Designing an antibody against a DUF4304 protein

The target is a DUF4304 domain-containing protein from Streptosporangiaceae.

Target sequence: MGDDDFGHLKRLVSELGSMGLHARLVRNQSGRPYVRVINPKATSLSEHVMCRSEDYYWWSWGEPMHTTQDPAGAATKVARVLAAVGE

Starting antibody Fv, with each chain numbered sequentially: VH: QVQLVQSGAEVKKPGSSVKVSCKASGGTFSNYIIGWVRQAPGQGLEWVGSVYPIDGTTNYARKFQGRVTITADKSSNIAYMELTSLRFEDTAVYYCARIYQTETGNVIEESEGSFEVWGQGTTVTVSS VL: QSALTQPPSASGSPGQSVTISCTGTYNDVRDYNLVSWYQQHAGKVPKLMIFETSKRPSGVPDRFSGSKSGNTASLTVSGLQAEDEADYYCSSSEGFSGYLVFGGGTKLTVL

Here is the predicted structure of the unmutated complex.
């Protein structure tokens, strides 16, 4: 049985945590799951990551980010964005 | 087990301000959303606002926008709610509460708006 | 502005089941609104009984159950006990803003 969107986001949260980022798997009041991630060393730098159709992680602004088959690679992209923007 | 301990009762005049504190004992705030909920005498629960101590992000109920400031001090595990331009209808018990989180493996999960750990409440009385 | 309507009171005898409703008053998107339920005994602080419409926090007995159909959430208390006499509040939010709304509360009396 294939992984669902929740399972893909759960694996991403685990990878982000191992990199020292503050990450939570959040179910909003509409029931949709997302990852809330914050760089604890630059707390103005945060992102929400979503998963659609089990195939891709998505940025909150609607751009596909990375394949769900590679959660570690997805976590690296998130970490790069939070570090690269943070000055 | 974590407890939320709030500052003592306040008696205030209309037009003044009050600042209520909420300190975590036996645990920490910094990784949890902290909400403020009030209850006027004989009335129901009313959400005032929330803060996420990690980044200081706040959300305020529309009726309090412009009169409320909610802050958190990560290092001391204290959250504050300040309400200004007090009116008689602001007389209430003010609760702080910590968002519910669960952990499965290395993953922490939360549901927005679900508060599990509550402070004992702070009675604010506005009278002339 | 969304409001959550609860009956002001409900009652039942020990051992019975009682259901308390929580209805949105505007054109809410029913399938997306998660609901929490809180119990408050007189003079005490609120206690979270149900989150995400139907899930129970650890330590809440399974005789408390939650469900949702259409624009109405329900809290059912089965096997009613004297200690269940309390006020019950539902809560939900408006969209993704993090705003929280409570229902007006239901006083449950155990006869």
């Amino acid at each position: 049985m294939g992984d669902d969107d929740f399972g893909h986001l759960k694996r991403l949260v685990s990878e982000l945590g191992s990199m020292g980022l503050h990450a939570r798997l959040v179910r909003n009041q509409s029931g949709r799951p997302y990852v809330r991630v914050i760089n604890p060393k630059a707390t103005s730098l945060s992102e929400h990551v979503m998963c659609r159709s089990e195939d891709y992680y998505w940025w909150s602004w609607g751009e596909p980010m990375h394949t769900t088959q590679d959660p570690a690679g997805a976590a690296t992209k998130v970490a790069r964005v939070l570090a690269a923007v943070g000055e | 087990q974590v407890q939320l301990v709030q500052s003592g009762a306040e008696v205030k005049k209309p037009g003044s301000s009050v600042k209520v504190s909420c300190k975590a004992s036996g645990g920490t705030f910094s990784n949890y959303i902290i909400g403020w909920v009030r209850q006027a005498p004989g009335q129901g629960l009313e959400w005032v606002g929330s803060v996420y101590p990690i980044d200081g992000t706040t959300n305020y109920a529309r009726k309090f926008q412009g009169r409320v400031t909610i802050t958190a001090d990560k290092s001391s595990n204290i959250a504050y709610m300040e309400l200004t331009s007090l009116r008689f209808e602001d007389t209430a018990v003010y609760y702080c509460a910590r968002i519910y989180q669960t952990e499965t493996g290395n993953v922490i999960e939360e549901s927005e708006g679900s508060f599990e750990v509550w402070g004992q409440g702070t009675t604010v009385t506005v009278s002339s | 502005q969304s409001a959550l309507t609860q009956p002001p009171s409900a009652s039942g005898s020990p051992g019975q089941s009682v259901t308390i409703s929580c209805t949105g008053t505007y054109n809410d998107v029913r399938d997306y609104n998660l609901v929490s339920w809180y119990q408050q005994h007189a003079g005490k602080v609120p206690k979270l009984m149900i989150f995400e419409t139907s899930k129970r926090p650890s330590g809440v007995p399974d005789r408390f159950s939650g469900s949702k159909s259409g624009n109405t959430a329900s809290l059912t208390v089965s096997g009613l006990q004297a200690e269940d006499e309390a006020d019950y509040y539902c809560s939900s939010s408006e969209g993704f803003s993090g705003y929280l709304v409570f229902g007006g509360g239901t006083k449950l009396t155990v006869l």

All structures and outcomes here are computed predictions, and none has been confirmed by experiment.

Q: Does heavy-chain T102K leave binding unchanged?

A: No, predicted binding goes up. Neither threonine nor lysine at this CDR-H3 position makes a lasting contact with the target, and heavy-chain E112 stops touching target V26, so the contacts do not explain the gain. This mutant becomes the parent sequence, on which the next is built.

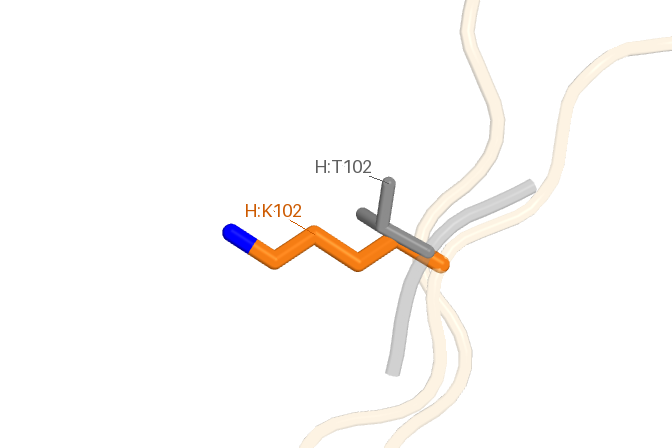
Heavy-chain T102K, with the old side chain gray and the new one orange; target residues, blue in close-ups, are too distant to appear here. These views use one predicted model apiece and draw its polar contacts as dashes; a bond that most other predictions lack is treated as absent in the text.

Q: Is this binder improved by heavy-chain V107E?

A: It appears not; predicted binding worsens sharply, and no reliable complex emerges. The CDR-H3 valine nestles against K10, V13 and S14 on a target helix and L25 on a target strand. Glutamate probably pays heavily for burying its charge in this largely nonpolar spot. The valine stays.

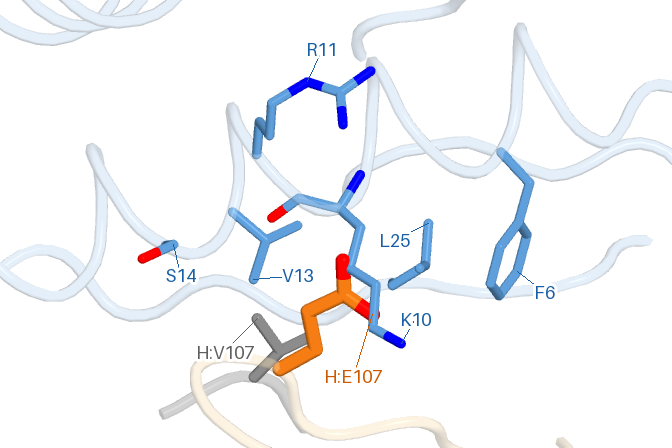
Heavy-chain V107E laid onto the parent's pose, beside target F6, K10, R11, V13, S14 and L25.

Q: Up, down, or flat: where does binding go after heavy-chain T104D?

A: Flat, in the prediction. This CDR-H3 threonine has no stable partner in the parent, while aspartate rests against target K10 and forms a salt bridge with it. The attraction may only repay the cost of shedding water. The parent sequence stands.

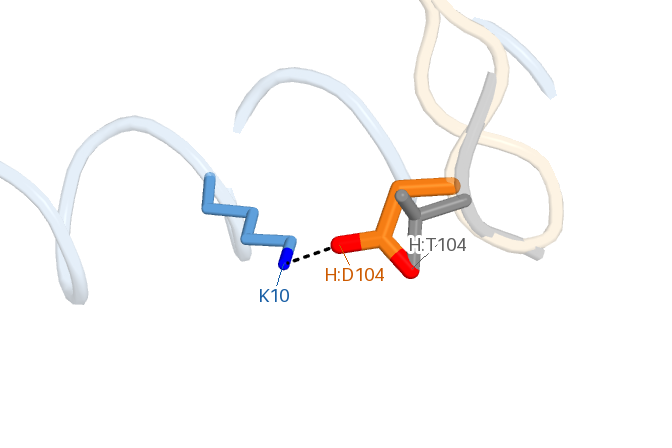
Heavy-chain T104D beside target K10.

Q: Do heavy-chain N31D and T104D, with light-chain F96Y, leave binding unchanged?

A: No, modelled binding goes up. Heavy-chain position 31, in CDR-H1, trades contact with target H22 for a salt bridge to target R24, and heavy-chain D104 again pairs with target K10. Light-chain position 96 has no consistent contact either way. Since T104D alone is flat, the gain seems to need at least one of its companions, plausibly the acid facing the arginine. All three enter the parent sequence.

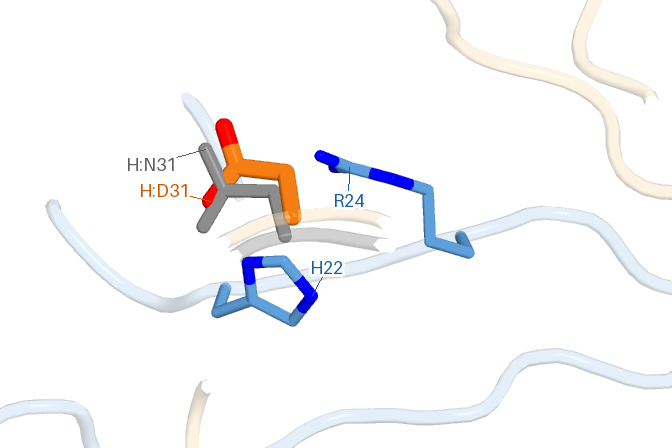
Heavy-chain N31D beside target H22 and R24.

Q: Is this binder improved by heavy-chain I54H and V107Y, with light-chain Y96I?

A: It appears not; computed binding is far worse, and the antibody cannot be placed with confidence. In the parent, heavy-chain I54 in CDR-H2 lies against target H22 and I38, while heavy-chain V107 fits between helix and strand. Tyrosine may be too large for that space, though the other substitutions could share the blame. None is kept.

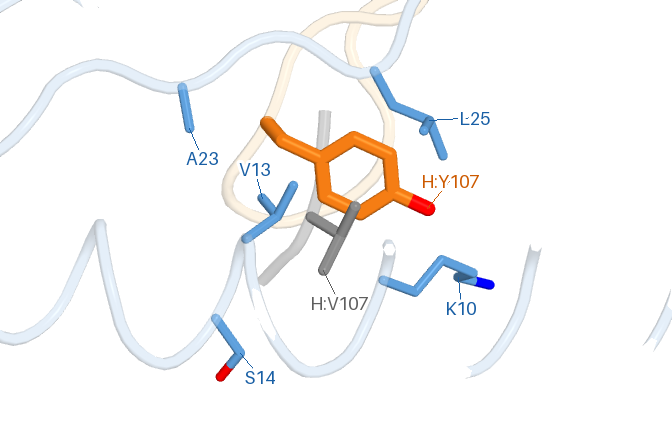
Heavy-chain V107Y among target K10, V13, S14, A23 and L25.

Q: Up, down, or flat: binding after heavy-chain Y32F and E116D, with light-chain Y32N?

A: Up, by prediction. Neither heavy-chain position holds on to the target before or after. Light-chain N32 just grazes target loop residues Q29 and S30, where the tyrosine has no lasting contact. Elsewhere, target R24 gains a hydrogen bond from the heavy-chain D31 backbone, plus packing and a salt bridge with heavy-chain E110, while heavy-chain E112 loses its hydrogen bond to target Q29. The benefit may therefore be indirect, and no single substitution can claim it. All three are carried forward.

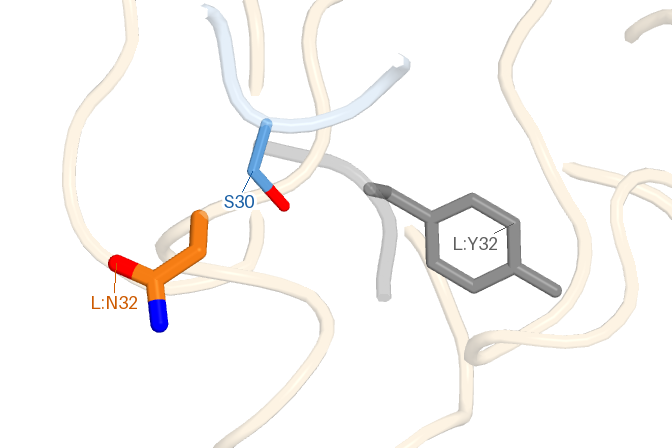
Light-chain Y32N near target S30, with the old binder laid onto the new pose.

Q: Do heavy-chain D55E and E109W, with light-chain Y96L, leave binding unchanged?

A: No, predicted binding goes down steeply. Tryptophan at heavy-chain 109 still touches target F6 and L25 but gives up the salt bridge to target K10, and heavy-chain D104 loses its packing against that lysine too. Heavy-chain E55 gains closer contact with target I38 and a hydrogen bond to target S46, while light-chain 96 still only brushes target Q29. The lost charge pairing is the likeliest cause. The parent sequence stays.

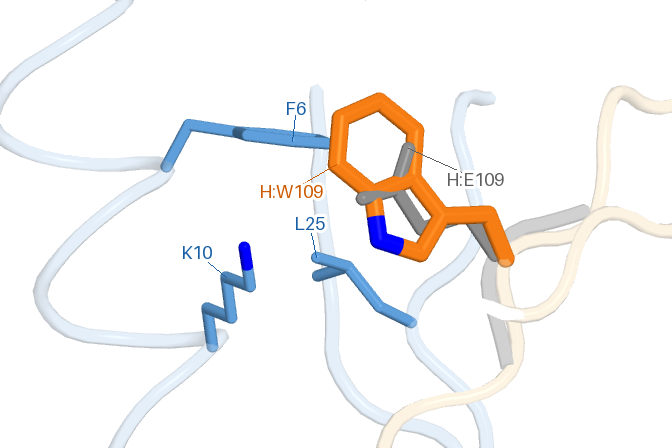
Heavy-chain E109W beside target F6, K10 and L25.

Q: Is this binder improved by heavy-chain F115Y?

A: It appears not; predicted binding hardly changes. Neither ring at this CDR-H3 position engages the target, and a new hydrogen bond from the light-chain S93 backbone to target Q29 brings no clear benefit. The phenylalanine stays.

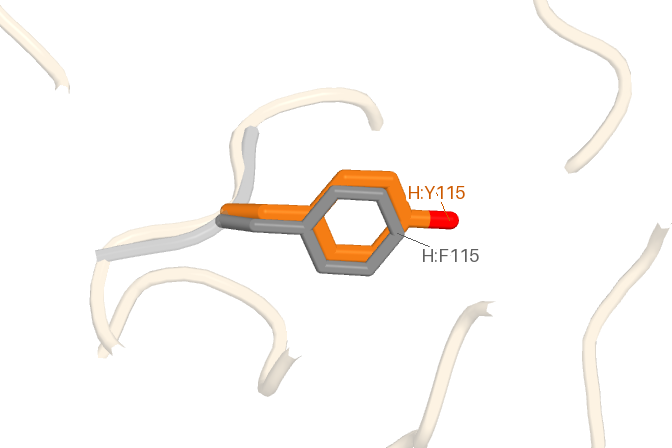
Heavy-chain F115Y, with no target residue near enough to draw.

Q: Up, down, or flat: binding after heavy-chain D31N, with light-chain N32Y and Y96F?

A: Far down, as modelled. All three restore starting residues. Heavy-chain N31 hydrogen-bonds to target H22 and R24, but a neutral amide cannot keep the salt bridge to the arginine. Light-chain 32 still skims target Q29 and S30, and light-chain 96 loses its faint touch on Q29. This suggests that the charge at heavy-chain 31 matters, although it is not tested alone. The mutant is dropped.

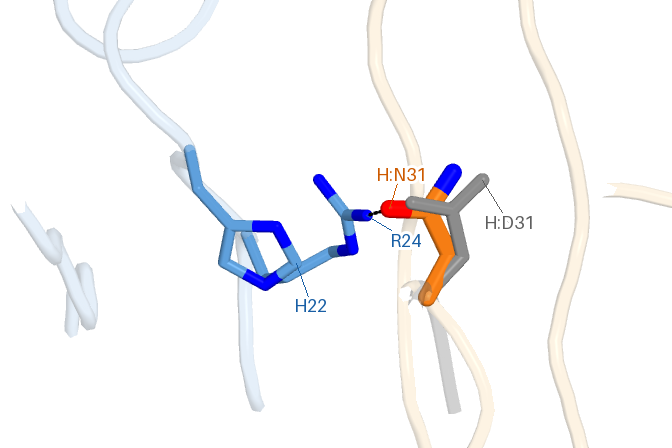
Heavy-chain D31N beside target H22 and R24.

Q: Do heavy-chain D31K, D104R and I108F leave binding unchanged?

A: No, computed binding falls a long way, leaving no trustworthy pose. The parent's aspartates pair with target R24 and K10, so positive replacements would probably be repelled. Heavy-chain I108 leans on target R24 and hydrogen-bonds backbone to backbone with target L25, an arrangement a bulkier ring might disturb. None is kept.

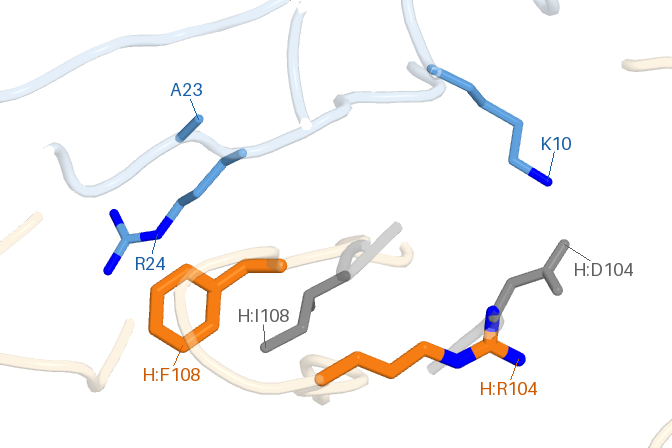
Heavy-chain I108F and D104R near target K10, A23 and R24.

Q: Is this binder improved by heavy-chain I33V?

A: It appears not; expected binding is about the same. Neither side chain at this CDR-H1 position makes a stable target contact, which may be why trimming a carbon matters so little. The isoleucine stays.

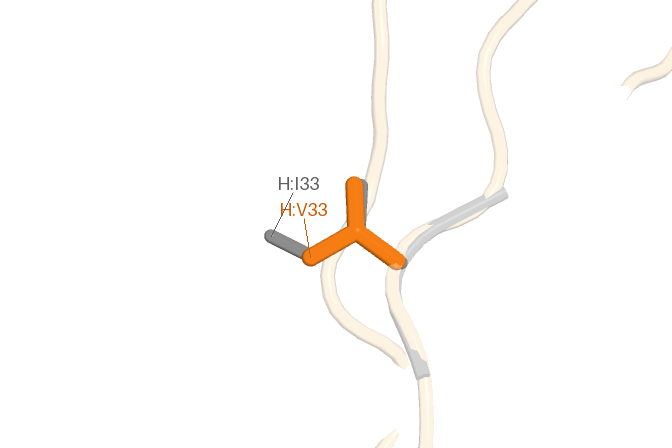
Heavy-chain I33V, with no target residue within drawing range.

Q: Up, down, or flat: binding after heavy-chain S30A, N106R and S111N?

A: Sharply down in the prediction, with no dependable bound structure. In the parent, heavy-chain N106 hydrogen-bonds to target S14, while heavy-chain S30 and S111 lightly touch target H22 and R27, respectively. A long, positive arginine may break that bond and sit poorly on this basic surface, but the three effects cannot be separated. The parent sequence stands.

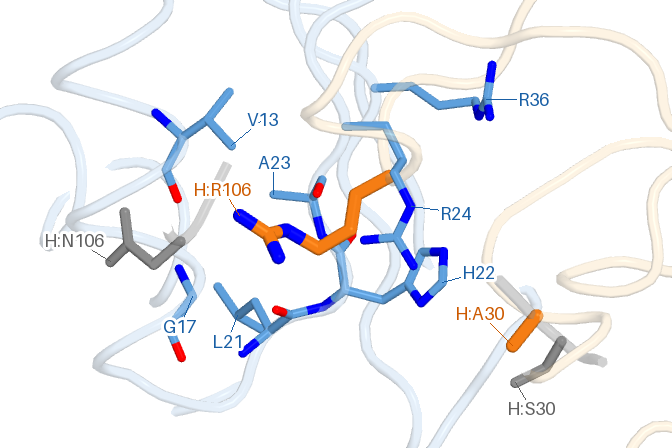
Heavy-chain N106R and S30A laid onto the parent's pose, with target residues including V13, H22, R24 and R36.

Q: Does heavy-chain I99M leave binding unchanged?

A: Yes, predicted binding is essentially unchanged. One hydrophobic residue replaces another at the base of CDR-H3, and neither makes sustained contact with the target. The substitution is not kept.

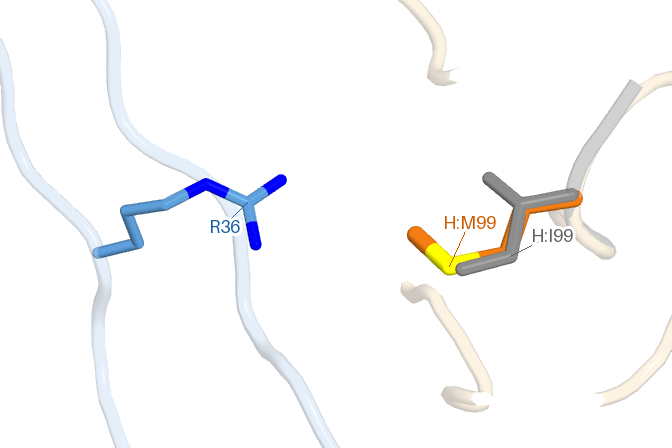
Heavy-chain I99M with target R36.

Q: Is this binder improved by heavy-chain I54N and E112V, with light-chain G95T?

A: It appears not; modelled binding worsens greatly. Valine at heavy-chain 112 keeps the backbone bond to target R27 but loses the glutamate's hydrogen bond to target Y34 and its contact with target V26. Heavy-chain N54 retains target I38 but lets go of H22, and light-chain 95 loses a glancing contact with target Q29. Heavy-chain Y52 also parts from target H22 and I38, and heavy-chain D31 loses its backbone bond to target R24. The damage seems spread across the interface, and the mutant is dropped.

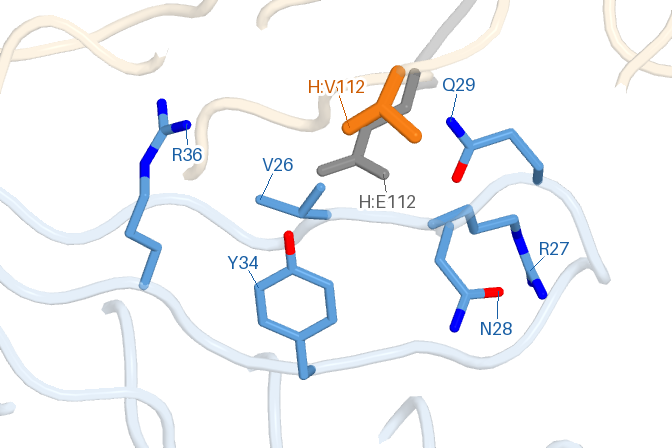
Heavy-chain E112V among target V26, R27, N28, Q29, Y34 and R36.

Q: Up, down, or flat: binding after heavy-chain I54E and D104T, with light-chain Y96F?

A: Down, by a large predicted margin. Like asparagine, glutamate at heavy-chain 54 touches target I38 but not H22, and heavy-chain Y52 again loses its hydrogen bond to that histidine. Heavy-chain T104 forfeits the salt bridge to target K10, heavy-chain N106 and V107 slip off target S14, and light-chain 96 no longer brushes target Q29. A looser hold on both strand and helix probably explains the fall. None is kept.

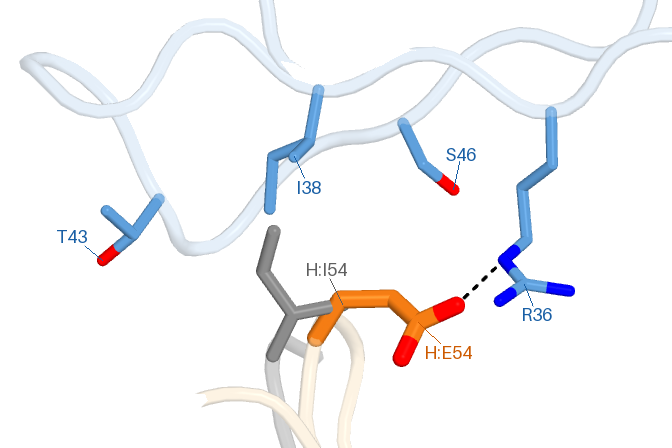
Heavy-chain I54E near target R36, I38, T43 and S46, with the old binder laid onto the new pose.

Q: Does light-chain S93H leave binding unchanged?

A: Yes, computed binding stays about level. Serine and histidine at this CDR-L3 position both rest against target Q29. That glutamine gains hydrogen bonds with heavy-chain E112 and light-chain N33 and G95, but these may merely replace bonds to water. The serine stays.

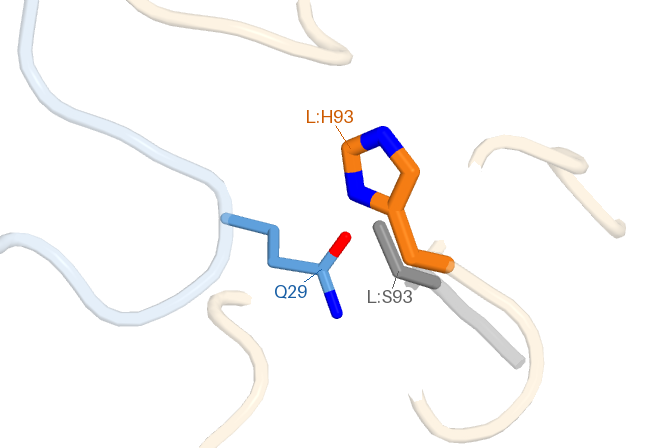
Light-chain S93H beside target Q29.

The best design carries heavy-chain N31D, Y32F, T102K, T104D and E116D, with light-chain Y32N and F96Y. It is predicted to bind far better than the starting antibody, through a confidently modelled interface.

Final sequence: VH: QVQLVQSGAEVKKPGSSVKVSCKASGGTFSDFIIGWVRQAPGQGLEWVGSVYPIDGTTNYARKFQGRVTITADKSSNIAYMELTSLRFEDTAVYYCARIYQKEDGNVIEESEGSFDVWGQGTTVTVSS VL: QSALTQPPSASGSPGQSVTISCTGTYNDVRDNNLVSWYQQHAGKVPKLMIFETSKRPSGVPDRFSGSKSGNTASLTVSGLQAEDEADYYCSSSEGYSGYLVFGGGTKLTVL

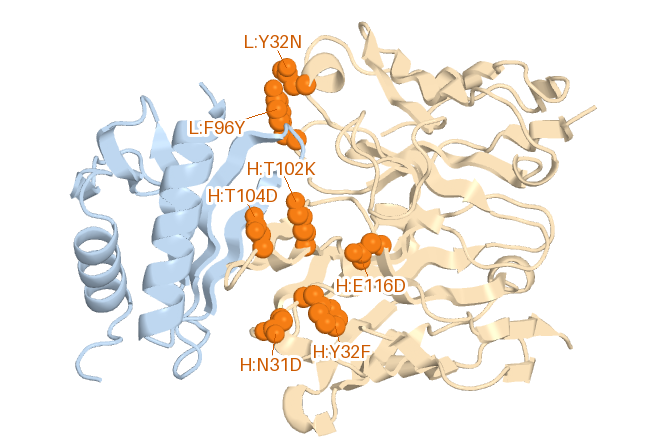
The final complex, with the target pale blue, the binder pale orange and side chains that differ from the start as orange spheres.

The predictions favor a binder that meets this target's basic residues with acids: heavy-chain D31 and E110 at target R24, heavy-chain E110 also at target R36, heavy-chain D104 and E109 at target K10, and light-chain E52 at target R27. CDR-H3 carries much of the interface, with I108, E110 and E112 pairing their backbones with the target strand at L25 and R27. Light-chain L34 and S93 hold the target loop around Q29.

They also favor a compact nonpolar side chain at heavy-chain 107. On the less direct evidence of combined substitutions, they prefer a hydrophobic residue at heavy-chain 54, and hydrogen-bonding side chains at heavy-chain 106 and 112 for target S14 and Y34. The things to avoid are an acid, and probably bulk, at heavy-chain 107, polar replacements at heavy-chain 54, and removing or reversing the charges that face target K10 and R24.